Side-chain replacements in a nanobody against a YpeB-like protein

The surface covered by the nanobody combined a polar stretch of chain, an arginine-bearing helix and neighbouring strands. It belonged to a YpeB-like protein with protease inhibitory function from Rhodobacterales, whose sequence here may represent a single domain. All structures and outcomes below were computed, and none was tested experimentally.

Target: MKTKLATLALAALLPSAALAQSQNCASRDAVLERLSSRYGESRQSIGMATQGRVMEVYASLETGTWTITVTLPNGITCLVASGQAYEPLDEPREPSGIPS

Starting nanobody: EVQLVESGGGLVQAGGSLRLSCAASGSDDDFAEERWYRQAPGKQRELVASIFIFGNIEYVDSVKGRFTISRDNAENTLYLQMNSLKPEDTAVYYCWDSIYADGGRGYWGQGTQVTVSS

The predicted pose of the binder on its target:
């Protein structure tokens, strides 16, 4: 009775909040081109998240604008957050001899 | 301060057309997620159409093929062309703009009344 399994799989693929957020996604090249050409933003930091996702922070000190992106394993890049008044920090790391 | 002003509403017979405009002031950012909503008396406000940041467009099923959302970047104006209007399209129509450079904060217009007579 494979029909019931196919029905359940289709229901699991139907809409979630994650699919609604994907509407502000494009290829990595398209996202980066728009950030640089429209806002002059360049990459400031990068981090690896779970499940192979890459988080990046883009910003421009000239405009003060910033963007956080997430790139999925398939190479699609989504806008997660953006704003103004970007300020890079050079704060000393607190000393710690004990991993937590 | 970003301000959105809708215009172009009015009374129209069923089957007729109207074009709504939403003029933005206080920002020149033309790369944002933009939407039209509508609210009929006694009902919740509902999404009608969206332009997403990278240019893809979505409509609610009830207006597909009849309504067209567009933007004129030179005039900083969002449009909704409404054709083949039906009495159930009667509502106050609102534009909404999520200014990208302003942290994605959403701004609402004051609304424009559309009334479709049978």
């Amino acid at each position: 009775m494979k029909t019931k399994l196919a029905t359940l799989a289709l229901a699991a693929l139907l809409p979630s909040a994650a699919l609604a957020q994907s509407q502000n996604c494009a290829s990595r090249d398209a996202v980066l081109e728009r950030l640089s050409s429209r806002y002059g933003e360049s990459r400031q930091s990068i981090g690896m998240a779970t499940q192979g996702r890459v988080m990046e922070v883009y910003a421009s000190l000239e405009t003060g604008t910033w963007t956080i992106t997430v790139t999925l394993p398939n190479g699609i890049t989504c806008l997660v957050a953006s704003g103004q008044a970007y300020e890079p920090l050079d704060e000393p790391r607190e000393p710690s001899g004990i991993p937590s | 301060e970003v301000q959105l002003v809708e215009s172009g509403g009015g009374l129209v017979q069923a089957g007729g057309s109207l074009r709504l405009s939403c003029a933005a002031s206080g920002s020149d950012d033309d790369f944002a997620e933009e939407r039209w909503y509508r609210q009929a008396p006694g009902k919740q406000r509902e999404l009608v159409a969206s332009i997403f940041i990278f240019g893809n467009i979505e409509y609610v099923d009830s207006v597909k093929g009849r309504f067209t959302i567009s933007r004129d970047n030179a005039e900083n104006t969002l449009y909704l062309q409404m054709n083949s209007l039906k009495p159930e399209d009667t509502a106050v129509y609102y534009c909404w703009d999520s200014i990208y450079a302003d942290g994605g904060r959403g701004y609402w217009g004051q609304g424009t009344q559309v009334t479709v007579s049978s």

Numbering runs sequentially along each chain, not by an antibody scheme. Initially, the binder's CDR1 loop mainly met the target helix at R34, R38 and Y39, CDR2 lay over target Q23 to A26 and L79, and CDR3 reached target Y39, T67, S82 and Q84. Each design was made from the best so far, called the template, and compared with it. Replaced residues always belong to the binder, and the partners they touch belong to the target.

The first design combined E33Y, F54L, N56G and A101H. E33 had hydrogen-bonded to target N24, N56 to Q23, and A101, through backbone, to Q84. F54 had rested against N24, C25, A26, V31, R34 and L79. Predicted affinity increased, and this became the template. Y33 had no stable partner, but L54 kept N24, C25 and L79, and G56 bonded backbone to backbone with Q23. H101 added packing against Y39, T65 and G83 and a hydrogen bond to E41, while binder D30 gained a salt bridge to target R34. The wider reach of histidine may have helped, though no replacement was tested alone.

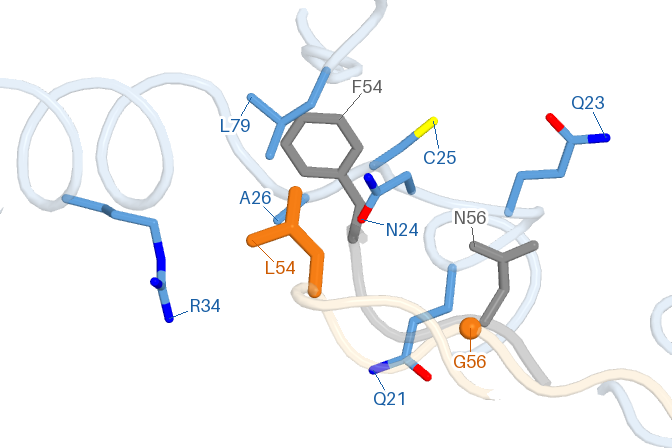
F54L and N56G near target Q23, N24 and L79, with the old binder laid onto the new pose (old side chains gray, new orange, target residues blue). Each close-up shows one of several predicted models, with close polar atoms joined by dashes; the description keeps to bonds found in a majority of the models.

L54Q came with G103H. L54 had contacted target N24, C25 and L79, while G103 only brushed S82 and G83. Predicted affinity fell far below the template's, and the variant could not be placed reliably on the target. A polar amide may suit L79 poorly, or histidine may have crowded the strand.

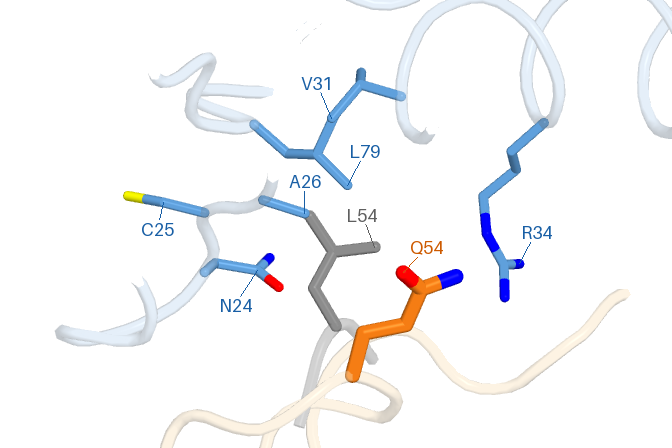
L54Q overlaid on the template pose, near target N24, C25 and L79.

The next design carried F52W, L54H, I57V and Y100L. F52 had leaned against target Q23 and N24, L54 against N24, C25 and L79, and I57 had no lasting contact. Y100 had touched Y39, L79 and S82 and hydrogen-bonded to T67. The binding prediction strongly favored the template. With no dependable model of the complex, the loss could not be traced to one replacement.

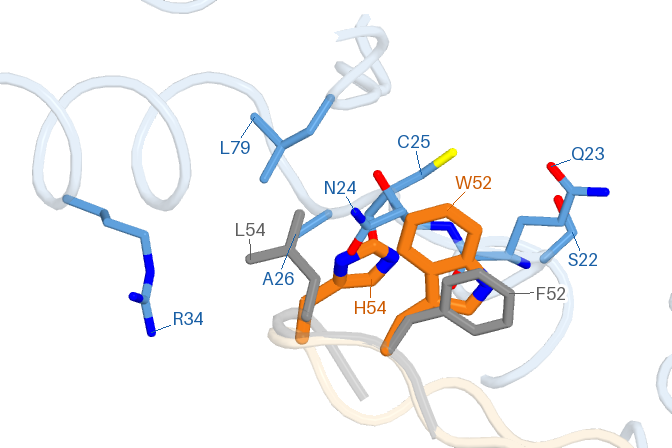
L54H and F52W overlaid on the template pose, near target Q23, N24 and L79.

F52Y and Y100H changed the rings beside target Q23 and N24 and beside Y39 and T67, respectively. The variant's predicted affinity dropped sharply, and its position was uncertain. The shorter histidine perhaps fell short of T67, or the added hydroxyl at 52 lacked room.

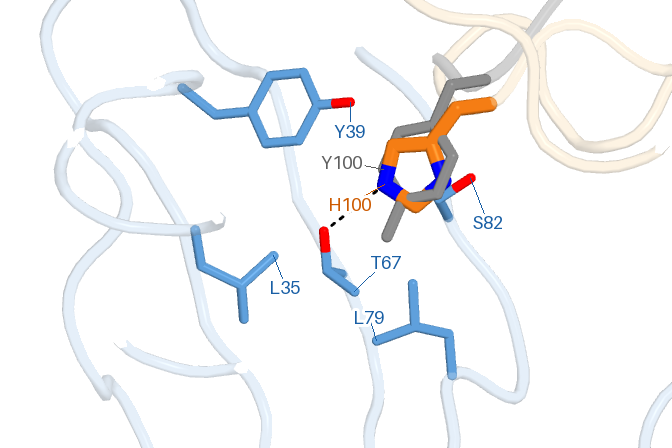
Y100H near target Y39, T67 and L79.

G56E altered only the glycine whose backbone bonded to target Q23. Computed affinity decreased relative to the template. The glutamate merely grazed S22, Q23 and N24, and the backbone bond was gone. Glycine's flexibility probably allowed a close approach that a side chain hindered.

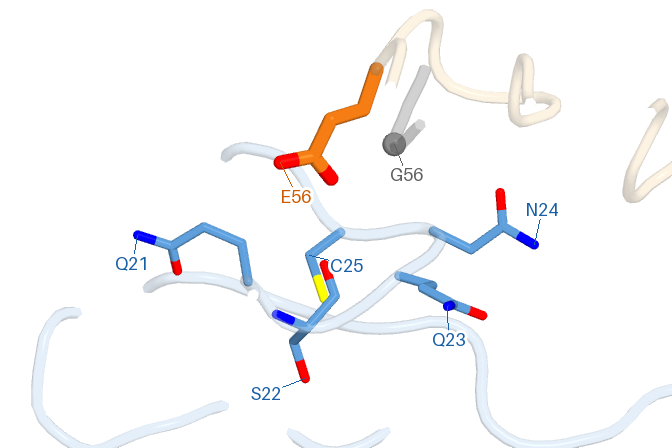
G56E near target S22, Q23 and N24.

E58A and Y100L replaced a glutamate in faint contact with target Q23 and the tyrosine bonded to T67. In predicted binding, the template led by a wide margin, and no convincing complex emerged. Leucine cannot form a side-chain hydrogen bond, a plausible cost, although E58A may have contributed.

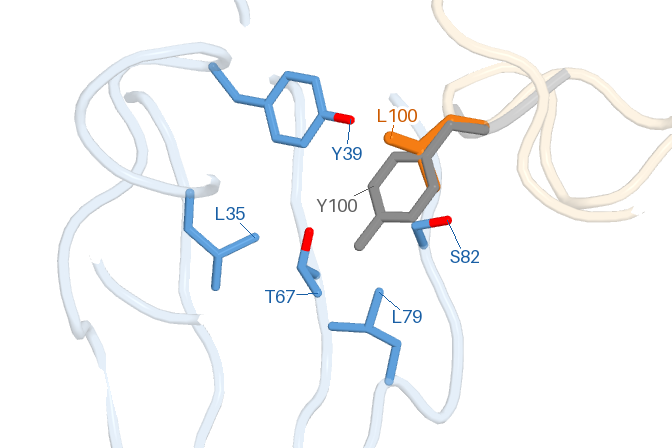
Y100L overlaid on the template pose, near target Y39, T67 and L79.

L54V, G55T, I57F and Y100N followed. L54 had adjoined target L79, Y100 had spanned Y39 and T67, and G55 and I57 had no regular partners. Modelled affinity decreased greatly, leaving the binding arrangement unresolved. Shortening both contact side chains may have left gaps.

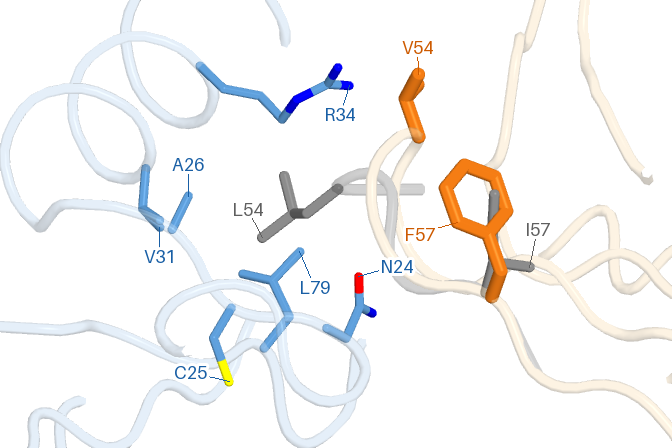
L54V and I57F overlaid on the template pose, near target N24, C25 and L79.

Another design joined I53G, E58Q, Y59W and Y100W. I53 had lain against target R34, E58 had skimmed Q23, Y59 had no consistent contact, and Y100 had bonded to T67. Expected affinity was far lower than the template's, with no trustworthy placement. Removing the side chain beside R34 and enlarging the ring beside T67 were both possible causes.

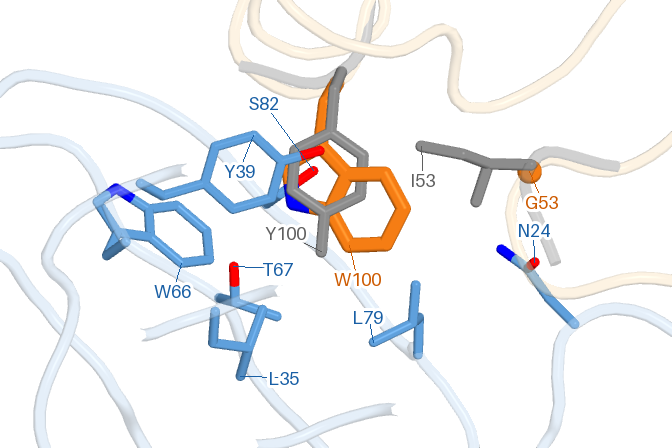
Y100W and I53G overlaid on the template pose, near target N24, Y39 and T67.

I53E alone put an acid where isoleucine had met target R34. The template held a large advantage in predicted binding, and the variant found no well-defined position. Pairing glutamate with arginine can look attractive, but this site probably needed a nonpolar group against the arginine's hydrocarbon stem.

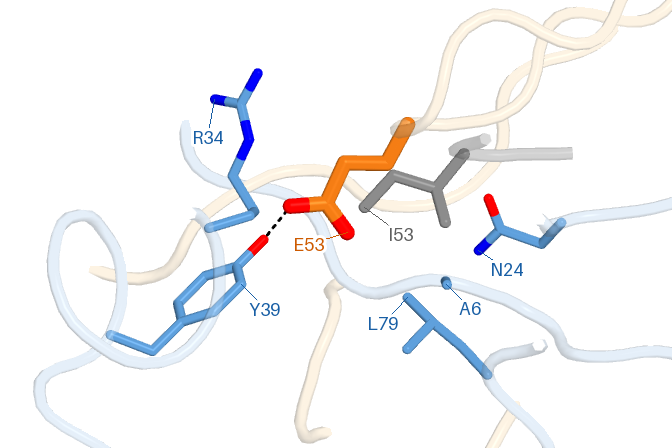
I53E near target N24, R34 and L79.

D30Q replaced the aspartate that formed salt bridges with target R34 and R38 and hydrogen-bonded to Y39. Predicted affinity decreased steeply, and the complex could not be modelled with confidence. Neutral glutamine cannot form salt bridges, so this single replacement suggested that the charge mattered.

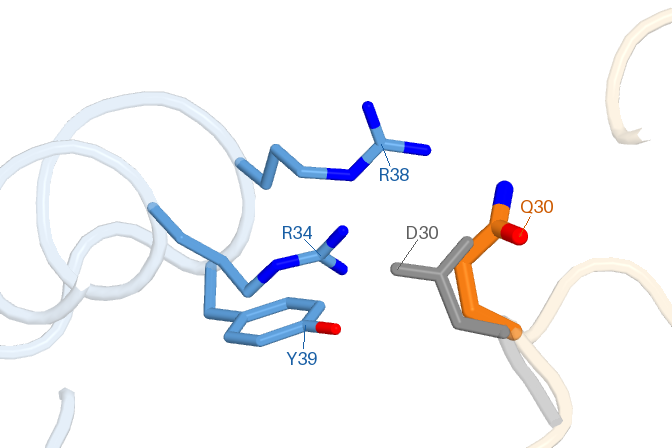
D30Q overlaid on the template pose, near target R34, R38 and Y39.

D29E, D30V, L54R and H101G were introduced together. D29 had lightly touched target Y39, D30 had paired with R34 and R38, L54 had met L79, and H101 had bonded to E41. Computed affinity ended far below the template's, without a credible binding mode. Losing the acid might have sufficed, but the other changes clouded the cause.

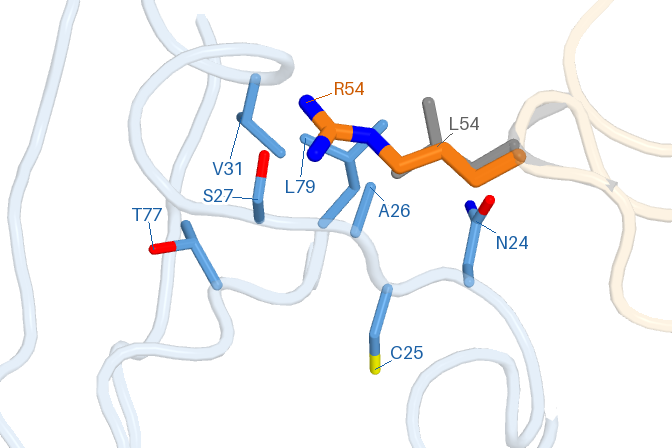
L54R overlaid on the template pose, near target N24, C25 and L79.

D30G, F52M, L54S and G56L changed the partner of target R34 and R38 and the CDR2 residues along Q23, N24 and C25. Predicted binding heavily favored the template, and the variant's placement was doubtful. It lacked both the acid at 30 and the glycine at 56, each of which had seemed important when replaced singly.

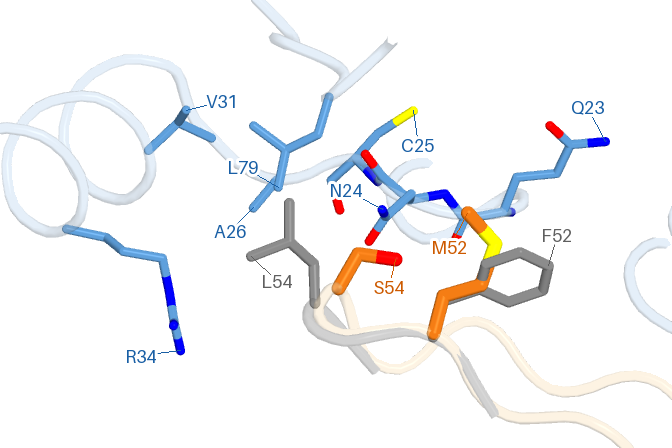
L54S and F52M overlaid on the template pose, near target Q23, N24 and L79.

F52S exchanged the ring lying against target Q23 and N24 for a small hydroxyl-bearing side chain. Predicted affinity increased, and the variant became the template. S52 stayed against N24 and hydrogen-bonded both to it and to the backbone of Q23. This polar stretch apparently preferred a compact bonding partner to aromatic bulk.

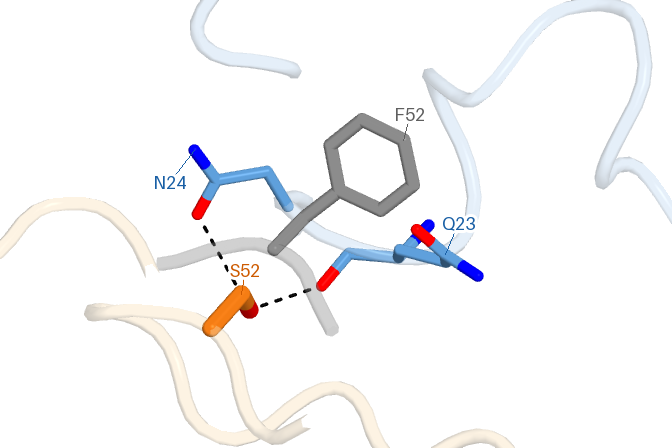
F52S near target Q23 and N24.

D30M, G56F and H101Y replaced the residues bonded to target R34 and R38, to Q23, and to E41, respectively. Modelled affinity was much reduced relative to the template, and no reliable complex was obtained. The changes at 30 and 56 were likely liabilities, so little could be concluded about tyrosine at 101.

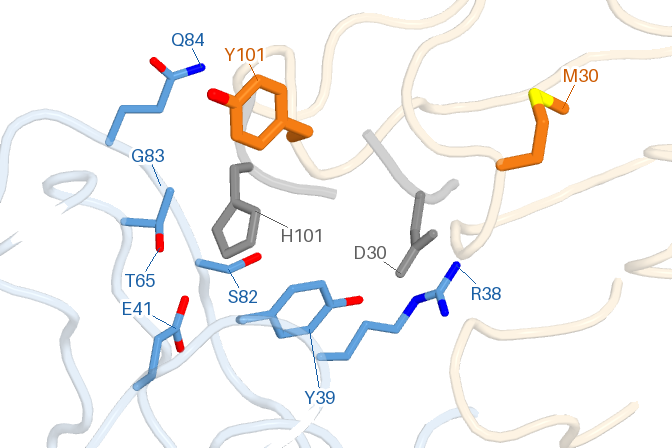
H101Y and D30M overlaid on the template pose, near target R38, Y39 and E41.

A32E and G103S enlarged small residues that had just reached target N24 and S82, respectively. The binding prediction favored the variant, which became the template. E32 hydrogen-bonded to N24, while S103 remained marginal. Binder Y33 and S50 gained contacts with target Q23, although L54 lost N24. The glutamate's bond was a plausible source of the gain, but was not tested separately.

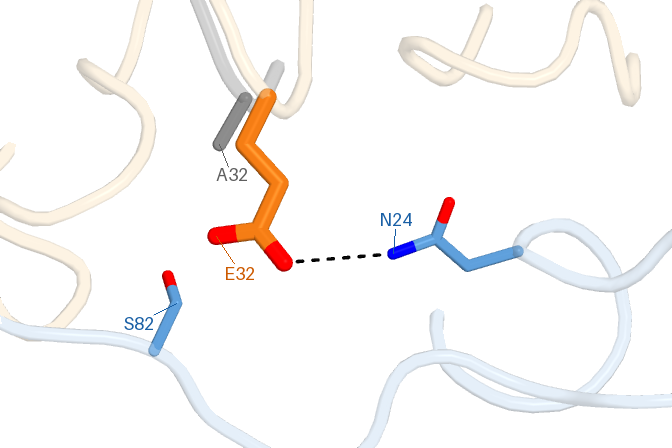
A32E with target N24 and S82.

Y33T, S52N, Y100L and H101D came next. Y33 and S52 had contacted target Q23 and N24, Y100 had bonded to T67, and H101 to E41. Predicted affinity fell greatly, and the binder's location was unclear. Among several possible causes, aspartate at 101 could have repelled the like-charged E41.

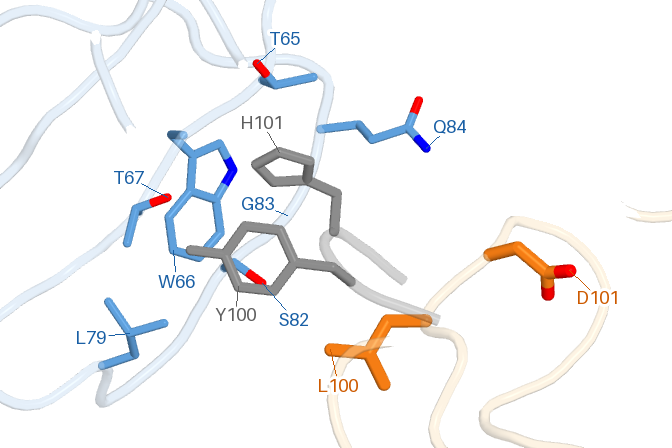
H101D and Y100L overlaid on the template pose, near target T65, T67 and S82.

I53L, Y100R and R105K were then combined. I53 had rested against target R34, Y100 had touched Y39, L79 and S82 while bonding to T67, and R105 had no persistent partner. Computed affinity rose above the template's, and all three replacements were carried forward. L53 retained R34, R100 kept Y39 and the T67 bond, and K105 still had no steady partner. Binder L54 regained target N24, while S50 lost its bonds to Q23. Arginine's long, hydrogen-bonding side chain apparently could stand in for tyrosine, but the contacts did not clearly explain the gain.

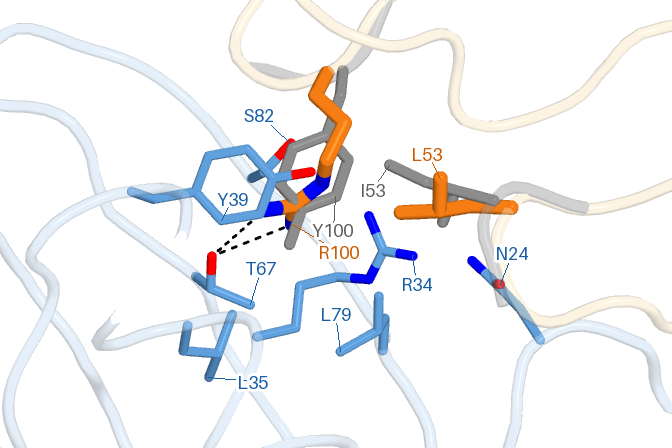
Y100R and I53L near target R34, Y39 and T67.

E32N and S52G altered residues that hydrogen-bonded to target N24, with S52 also bonding to the Q23 backbone. The template was far ahead in predicted binding, and the variant had no dependable position. Glycine lacks serine's hydroxyl, and asparagine is shorter than glutamate, so both bonds to N24 may have been lost.

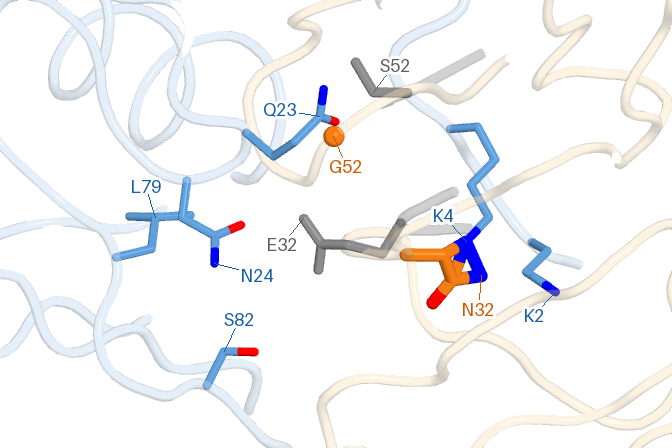
E32N and S52G near target Q23 and N24.

G56N restored the original asparagine in place of the glycine bonded to the backbone of target Q23. Predicted affinity decreased sharply. N56 nevertheless lay against Q23 and hydrogen-bonded to Q23 and C25, so the contacts did not explain the loss. The loop may have needed a backbone shape that glycine adopts more easily.

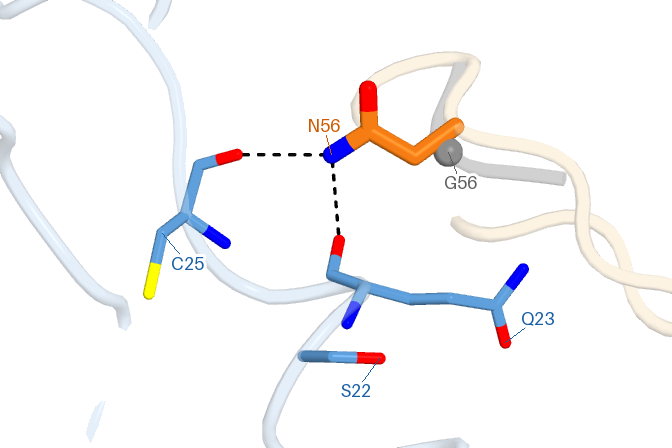
G56N near target S22, Q23 and C25, with the old binder laid onto the new pose.

The best design overall carried A32E, E33Y, F52S, I53L, F54L, N56G, Y100R, A101H, G103S and R105K. Its predicted binding was far better than that of the starting nanobody, and its interface was modelled with confidence.

Best design: EVQLVESGGGLVQAGGSLRLSCAASGSDDDFEYERWYRQAPGKQRELVASISLLGGIEYVDSVKGRFTISRDNAENTLYLQMNSLKPEDTAVYYCWDSIRHDSGKGYWGQGTQVTVSS

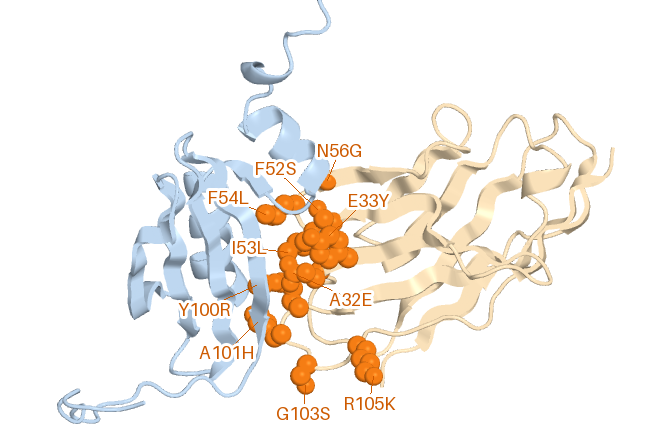
The final complex, with the target pale blue, the binder pale orange and side chains differing from the start as orange spheres.

The predictions favored an aspartate at binder position 30 against target R34 and R38, and an aliphatic side chain at 53 against R34. Along target Q23 and N24, they favored a small hydroxyl at 52 and glycine at 56. Single replacements supported these choices and argued against glutamine at 30, an acid at 53, phenylalanine at 52, and glutamate or asparagine at 56.

With less certainty, because the changes came in groups, the predictions favored glutamate at 32 bonding to target N24, leucine at 54 against C25 and L79, and histidine at 101 reaching E41. Position 100 appeared to suit arginine or tyrosine, long enough to lie along target Y39 while hydrogen-bonding to T67. Every design with a polar or smaller substitute for L54, or with leucine, histidine, asparagine or tryptophan at 100, was predicted to bind far worse, making those choices ones to treat with caution.